# Minibinder edits against Anopheles gambiae ubiquitin-related modifier 1 homolog

The target is ubiquitin-related modifier 1 homolog, a small ubiquitin-like protein from the mosquito Anopheles gambiae. Its site consists mostly of loops, with a few helical residues, and mixes hydrophobic side chains with charged ones.

Target sequence: MDDSIDEEVISGGSTITVEFSGGAETLFGGVKEHIVPLDGSKIVLLEEMLRWLRDHLLTGDAGLFLQENTVRPGILVMINDTDWDLMGETEYILQPGDHILFISTLHGG

Starting minibinder, 81 residues: SNMTDEEMIAEIRKIILELIELYTKLIKKTKDEHKKREYRSMIQQVKNSYNRLENMPTEALENLLEFARRRRKRYRKELAQ

Modelled complex:
């Protein structure tokens, strides 16, 4: 009941869908799709969401996902099916209902 | 903070309108199609934010205001070159 209530409160506000593919999901407990709260949170930029993912969902080695303030080389980032380099990369302003896809292209495991 | 949420929202909206003007001028000035697409994306991003500000907590408004001011400064410099 408690976890369901939290999801319903979050679903009453805007959220972001985060998806992991190409083995990146192994760094997040093997779960491919996650809901990240947007309304009611301090998250504005994609960079802030990356830190939120690191701090709240990451279960693997952070160095396999993040390097400095961005994704590790070899991780592709798509924002609503568009390569993030056309969207401002880490400075992208998150929008309600966004779908962010992280694809590991160099993951061996 | 020395600004209320309402004061921050008003300032952010003012900067958003300035950014749209700056990006529009940059689109007209540049011949790089990749840059034009990026500027158009930035316009849409700030337009979408304009209507969402009342749903943002104080800390998010503070972050966005700082970012908006930095972005305005950056693109004013870029346009002047």
């Amino acid at each position: 009941m408690d976890d369901s209530i939290d999801e319903e409160v979050i679903s009453g506000g805007s959220t972001i869908t985060v998806e992991f593919s190409g083995g990146a999901e192994t760094l997040f407990g093997g779960v491919k799709e996650h809901i990240v709260p947007l309304d009611g949170s301090k998250i504005v930029l994609l960079e802030e969401m990356l830190r939120w993912l690191r701090d709240h969902l990451l279960t693997g080695d952070a160095g396999l996902f993040l390097q400095e303030n961005t994704v590790r080389p070899g991780i592709l980032v798509m924002i609503n099916d568009t390569d993030w380099d056309l969207m401002g990369e880490t400075e992208y302003i998150l929008q309600p209902g966004d779908h962010i896809l992280f694809i590991s292209t160099l993951h061996g495991g | 903070s020395n600004m209320t949420d309402e004061e921050m929202i008003a300032e952010i909206r003012k900067i958003i309108l300035e950014l749209i003007e700056l990006y529009t001028k940059l689109i007209k000035k540049t011949k790089d199609e990749h840059k034009k697409r990026e500027y158009r994306s930035m316009i849409q991003q700030v337009k979408n934010s304009y209507n969402r500000l009342e749903n943002m907590p104080t800390e998010a408004l503070e972050n966005l205001l700082e970012f908006a001011r930095r972005r305005r400064k950056r693109y004013r410099k870029e346009l002047a070159q």

The binder's second helix lies along the target from Asp85 to Pro96, while its third helix faces target Lys42 to Leu45 and Glu91. Every structure here is predicted, and every effect comes from a computed rating of the interface, not from measurement. Each round makes one edit to the incumbent, the best design so far, and is judged against it.

## Round 1: Ser49 to Phe

Changing Ser49 to Phe is strongly disfavored by the calculation. The serine, on helix 2, only grazes target Ile93 and Gln95, and with phenylalanine the binder cannot be placed reliably. There is probably too little room for a ring, and serine stays.

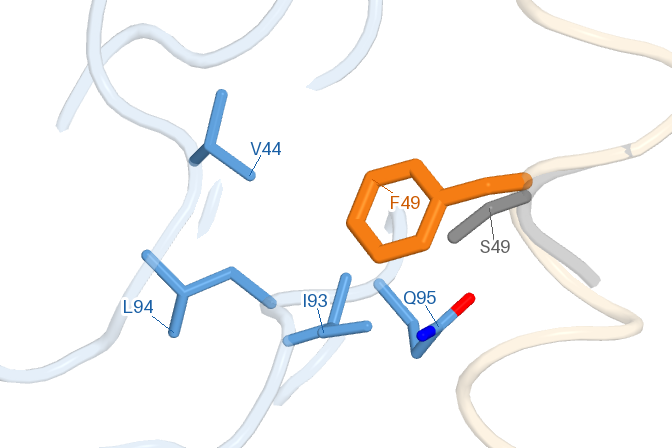
Ser49 to Phe, overlaid on the earlier pose, with the old side chain gray, the new one orange and target Val44, Ile93, Leu94 and Gln95 blue. Here and below, any dashes link polar atoms that lie close in one sampled model; the description keeps to bonds found in a majority of the models.

## Round 2: Asn63 to Ala

The predicted effect of Asn63 to Ala is strongly negative. From helix 3, the asparagine hydrogen bonds to the backbone of target Lys42. Alanine has no side-chain amide to do this, and the variant has no dependable pose, suggesting that the bond helps locate the helix.

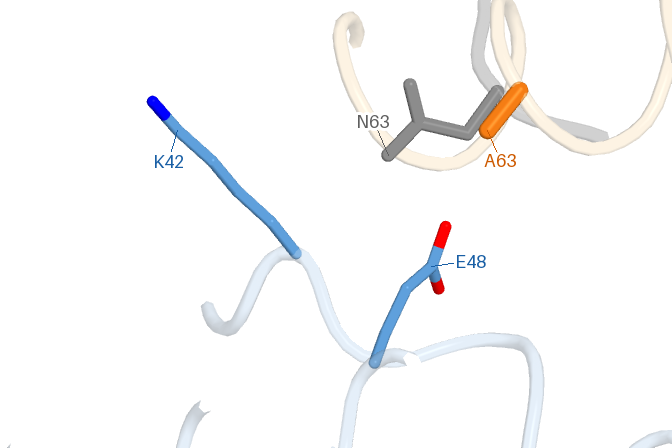
Asn63 to Ala beside target Lys42 and Glu48.

## Round 3: Leu64 to Gln

Leu64 to Gln is also heavily disfavored. This helix 3 leucine rests against target Val44, whereas the glutamine variant finds no clear placement. A polar amide is likely a poor partner for valine's methyl groups. The starting design remains the incumbent.

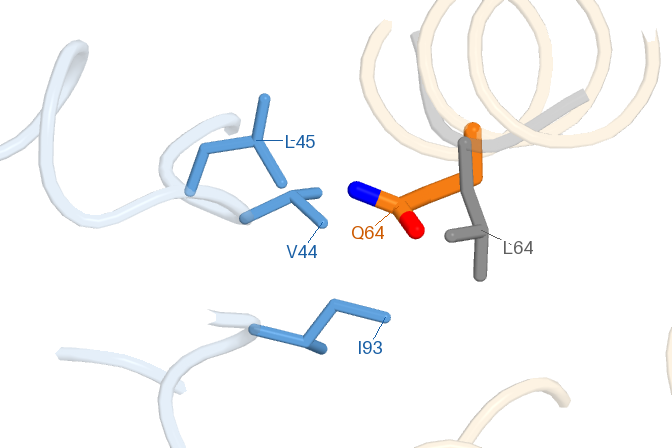
Leu64 to Gln, overlaid on the earlier pose, with target Val44, Leu45 and Ile93.

## Round 4: Arg71 to Trp

The calculation strongly favors Arg71 to Trp, and the edit is carried forward. On helix 3, arginine only skims target Glu91 and Ile93. Tryptophan lies against both, reaches target Leu45 and hydrogen bonds to Glu91. The indole seems to suit this mixed patch, offering a broad face to the hydrophobic residues and an NH to the glutamate.

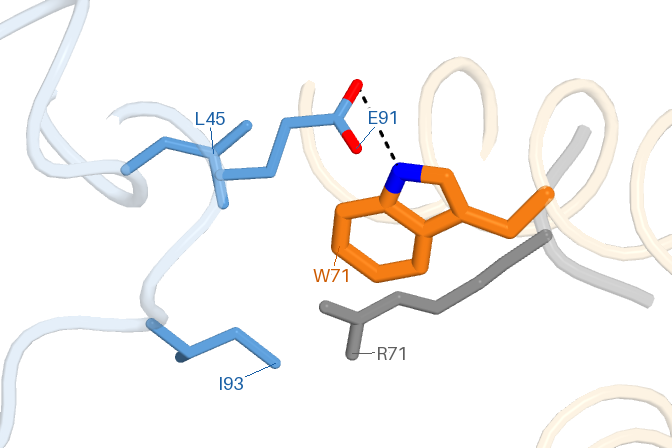
Arg71 to Trp with target Leu45, Glu91 and Ile93.

## Round 5: Glu38 to Asp

Glu38 to Asp has a large negative predicted effect. The glutamate on helix 2 leans on target Leu86, and with aspartate the arrangement of the complex becomes uncertain. Since the charge is unchanged, the shorter reach or aspartate's lower helix propensity may be responsible.

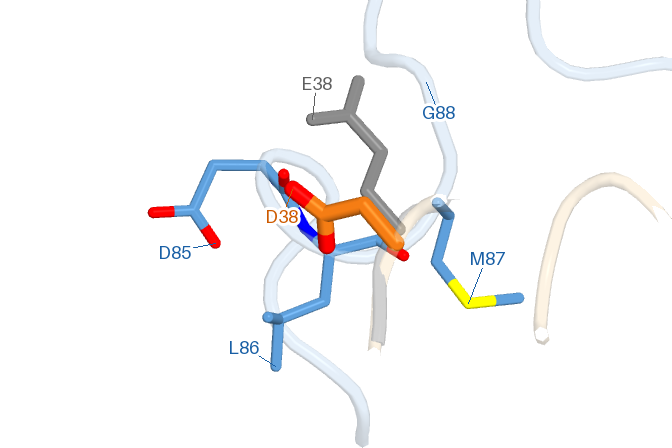
Glu38 to Asp, overlaid on the earlier pose, with target Asp85, Leu86, Met87 and Gly88.

## Round 6: Arg70 to Glu

Switching Arg70 to Glu is strongly disfavored. The helix 3 arginine makes only marginal contact with target Glu47 and Glu91, yet reversing its charge leaves no trustworthy pose. Repulsion from these acidic residues is a plausible cause, since charges interact without close packing.

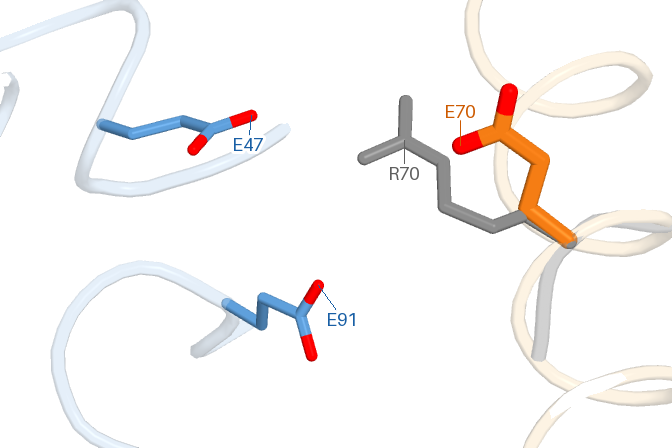
Arg70 to Glu, overlaid on the earlier pose, with target Glu47 and Glu91.

## Round 7: Gln45 to Tyr

For Gln45 to Tyr, the predicted effect is strongly negative. The glutamine, on helix 2, hydrogen bonds to the backbone of target Met87 and Ile93 while nestling against Tyr92 and Ile93. The tyrosine variant cannot be placed with confidence, probably because a bulky ring cannot reproduce the amide's bridge.

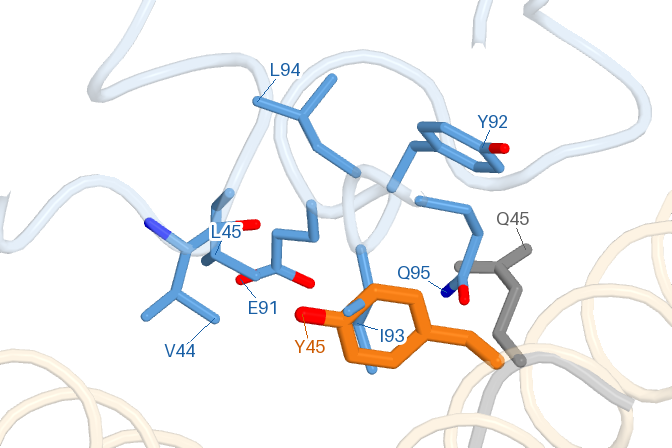
Gln45 to Tyr, overlaid on the earlier pose, with target Val44, Leu45 and Glu91 through Gln95.

## Round 8: Arg37 to Ala

Arg37 to Ala is about neutral in the calculation, so the incumbent keeps arginine. The contact from this helix 2 position to target Leu86 dwindles, while binder Arg52 gains a salt bridge to target Asp39. Either the original contact matters little or the new one offsets its loss.

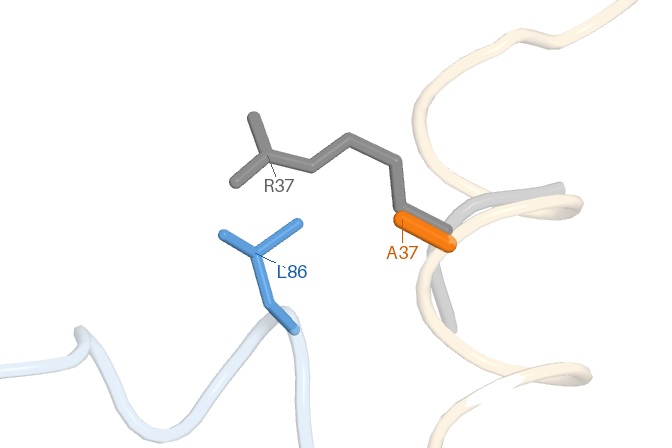
Arg37 to Ala next to target Leu86.

## Round 9: His34 to Ala

The calculation disfavors His34 to Ala. The histidine, on helix 2, hydrogen bonds to target Asp85 and sits against Asp85 and Leu86. Alanine retains just a faint contact with Leu86. The imidazole's combination of polar bonding and surface coverage appears useful, and histidine stays.

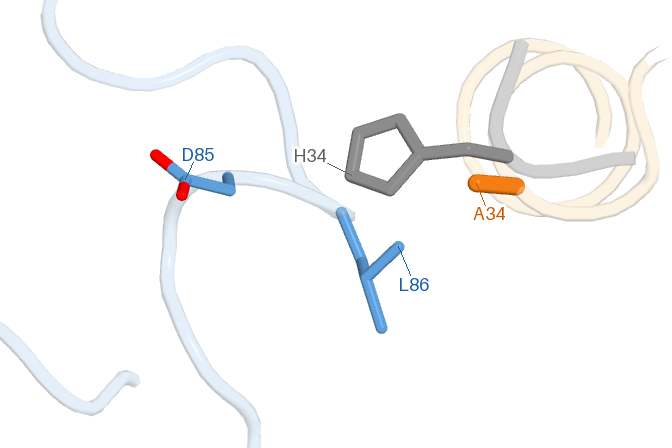
His34 to Ala with target Asp85 and Leu86.

## Round 10: Gln45 to Lys

Gln45 to Lys is heavily disfavored. In place of glutamine's bonds to the backbone of target Met87 and Ile93, there is no reliable complex. Lysine is slender and flexible, so avoiding a ring is evidently not enough. An amide both donates and accepts hydrogen bonds, whereas lysine only donates and brings a charge that may be costly to bury.

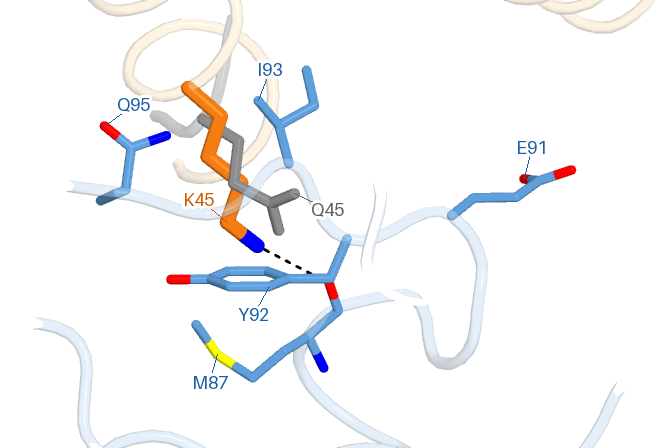
Gln45 to Lys among target Met87, Glu91, Tyr92, Ile93 and Gln95.

## Round 11: Phe67 to Ile

The predicted effect of Phe67 to Ile is positive, and this variant becomes the incumbent. On helix 3, phenylalanine contacts target Leu45 and Glu48, while isoleucine meets Val44 and Leu45, plausibly a better match for an aliphatic side chain.

Elsewhere, binder His34 gains a hydrogen bond to the backbone of target Asp85, and binder Asn63 settles against target Val44. Binder Glu59 draws away from target Lys42, and binder Trp71 loses its hydrogen bond to target Glu91, so that bond seems dispensable.

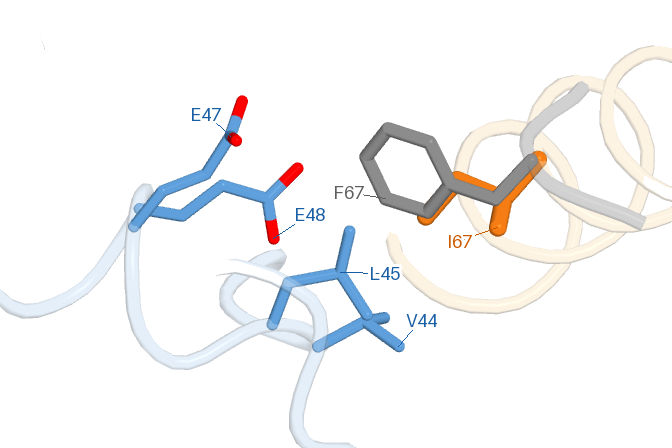
Phe67 to Ile with target Val44, Leu45, Glu47 and Glu48.

## Round 12: Ile67 to Arg

Ile67 to Arg is disfavored by the calculation. Arginine keeps the contact with target Leu45 and forms a salt bridge with target Glu47, but gives up Val44. Binder Glu38, Glu59 and Trp71 regain interactions, while binder His34 and Asn63 lose hydrogen bonds to the target's Asp85 backbone and Glu48, respectively. Covering Val44 may be worth more than the salt bridge, although these other shifts blur the comparison.

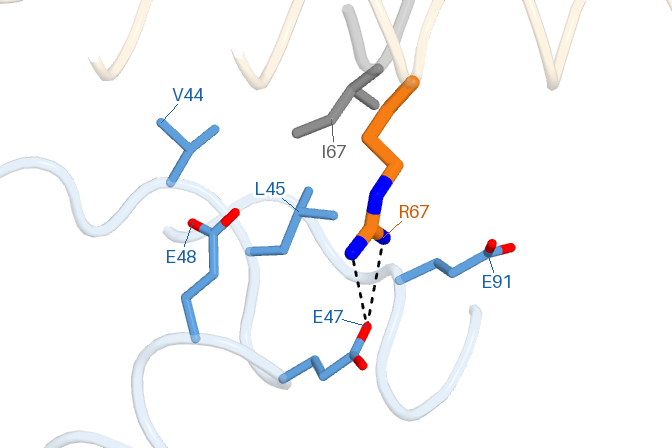
Ile67 to Arg with target Val44, Leu45, Glu47, Glu48 and Glu91.

## Round 13: Met42 to Phe

Met42 to Phe has a negative predicted effect. The helix 2 methionine brushes target Met87, Gly88 and Glu91, whereas phenylalanine makes no consistent contact. Binder Glu59 regains target Lys42, but binder His34 loses its bond to the target Asp85 backbone and binder Glu38 leaves target Gly88. The rigid ring may disturb how the helix sits.

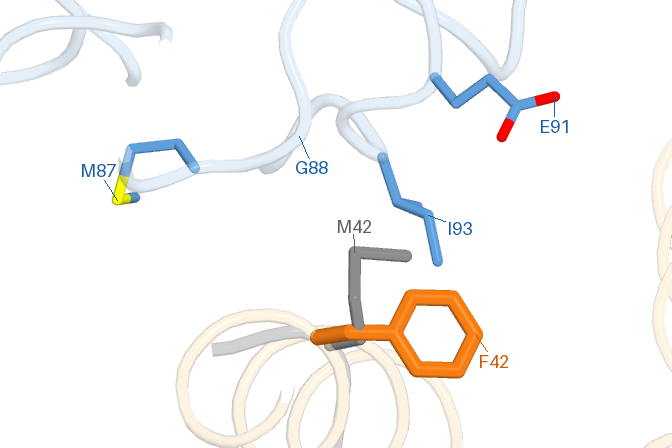
Met42 to Phe near target Met87, Gly88, Glu91 and Ile93.

## Round 14: Pro57 to Leu

The calculation disfavors Pro57 to Leu. Both residues contact target Gly40 from the loop before helix 3, and binder Arg52 even gains a salt bridge to target Asp39. The contacts do not explain the result, though proline may help hold the loop's shape.

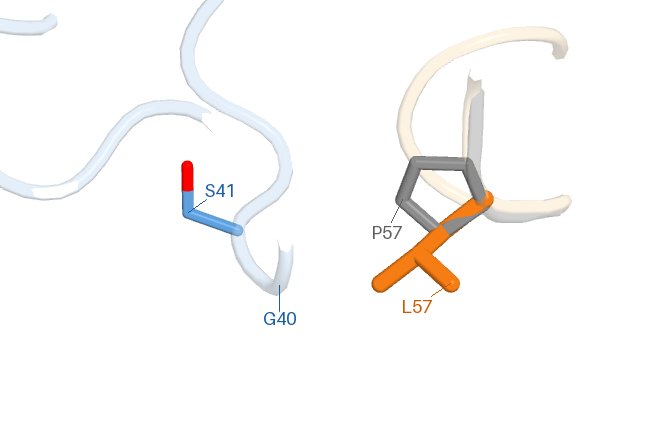
Pro57 to Leu beside target Gly40 and Ser41.

## Round 15: Ile67 to Glu

With Ile67 to Glu, the predicted effect is large and negative. Isoleucine covers target Val44 and Leu45, while the glutamate variant has no credible pose. Like arginine, glutamate puts a charge on a hydrophobic patch, and it may fare worse because target Glu47 and Glu48 repel it.

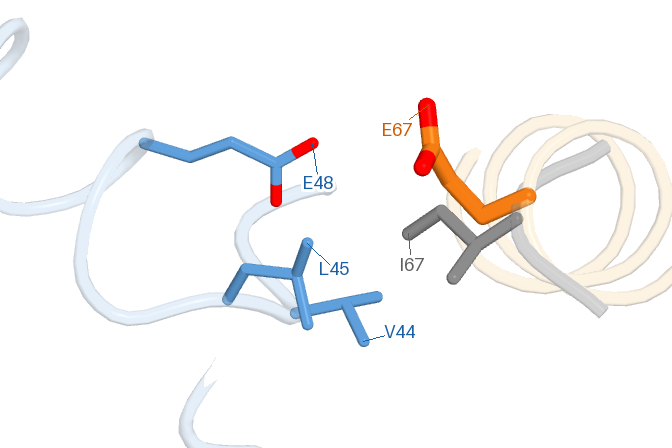
Ile67 to Glu, overlaid on the earlier pose, with target Val44, Leu45 and Glu48.

## Round 16: Trp71 to Lys

Trp71 to Lys is strongly disfavored. Without the indole spanning target Leu45, Glu91 and Ile93, the binder's position is uncertain. Both lysine and arginine fall far behind tryptophan here, which suggests that broad packing matters more than a positive charge near Glu91.

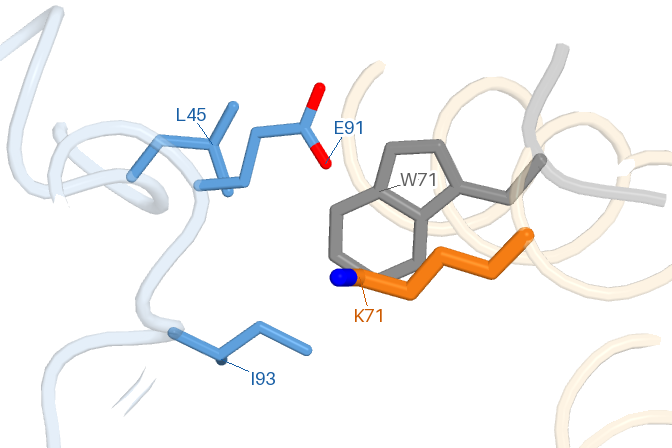
Trp71 to Lys with target Leu45, Glu91 and Ile93.

## Round 17: Glu59 to Pro

Glu59 to Pro is favored by the calculation and joins the incumbent. Glutamate hardly reaches target Lys42, whereas proline fits against both Ser41 and Lys42. The position lies at the start of helix 3, where proline is generally tolerated and may steady the backbone. Binder Arg52 also gains a hydrogen bond to target Gln95, while the binder's own Ser41 loses contact with target Met87.

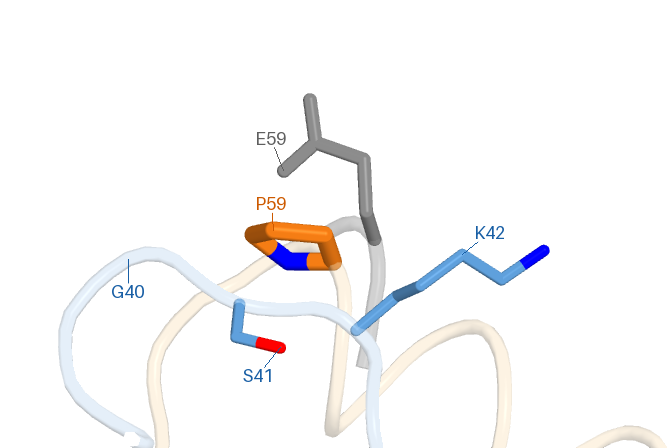
Glu59 to Pro with target Gly40, Ser41 and Lys42.

## Round 18: Gln45 to Ile

The predicted effect of Gln45 to Ile is strongly negative. Isoleucine's side chain cannot hydrogen bond to the backbone of target Met87 and Ile93, and no dependable pose emerges. Aromatic, charged and aliphatic replacements all fare badly, pointing to a specific need for the amide.

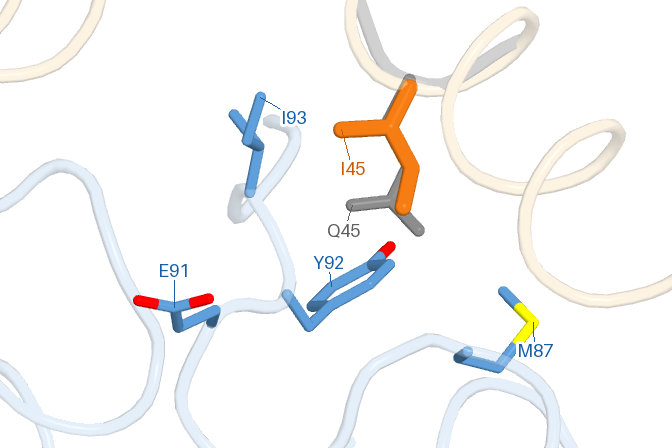
Gln45 to Ile, overlaid on the earlier pose, with target Met87, Glu91, Tyr92 and Ile93.

## Round 19: Glu38 to Asp

Tried on the current incumbent, Glu38 to Asp is again strongly disfavored. Glutamate now only grazes target Leu86, aspartate holds no lasting contact, and binder Arg52 loses its hydrogen bond to the backbone of target Leu94. The direct contacts hardly explain so large an effect, but a less stable helix 2 would fit both attempts.

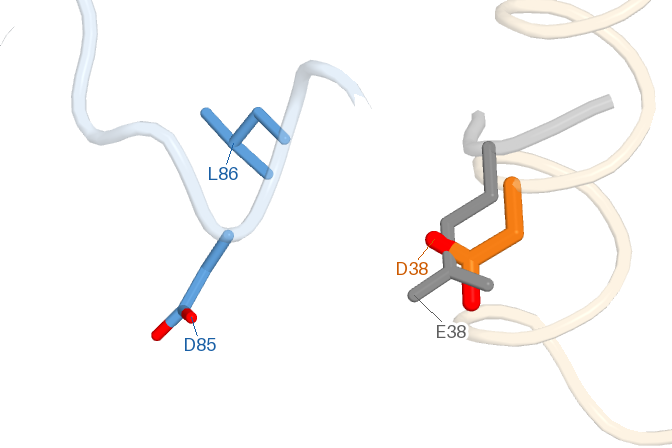
Glu38 to Asp near target Asp85 and Leu86.

## The design with Arg71 to Trp, Phe67 to Ile and Glu59 to Pro

The best design overall is the incumbent from round 17, which carries these three edits. The calculation strongly favors it over the start, and its interface is predicted with confidence.

Final sequence: SNMTDEEMIAEIRKIILELIELYTKLIKKTKDEHKKREYRSMIQQVKNSYNRLENMPTPALENLLEIARRWRKRYRKELAQ

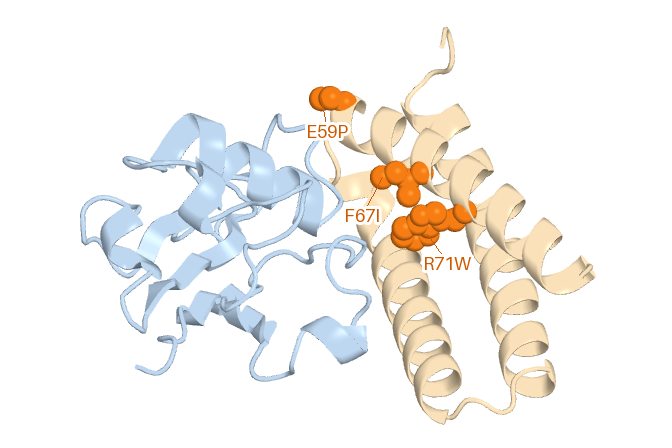
The whole final complex, with the target pale blue, the binder pale orange and the changed side chains Pro59, Ile67 and Trp71 as orange spheres.

## What this target wants from a binder

On helix 3, the predictions favor hydrophobic cover for target Val44, Leu45 and Ile93, supplied by aliphatic side chains at binder positions 64 and 67 and tryptophan at 71. Prolines at binder positions 57 and 59 are preferred against the target loop from Gly40 to Lys42.

They also favor amides that bond to the target's backbone, with binder Gln45 reaching Met87 and Ile93 and binder Asn63 reaching Lys42. Binder His34 adds a hydrogen bond to target Asp85. Binder Arg52 and Arg74 make polar contacts in the final model but are never edited, so their importance is untested. Binder Arg37 can become alanine with little predicted change.

The calculation disfavors polar or charged replacements at binder positions 64, 67 and 71, and glutamate at 67 or 70, near the target's own acidic residues, is heavily penalized. It also argues against phenylalanine at 42 or 49, aspartate at 38, and giving up the amide at 45 or 63.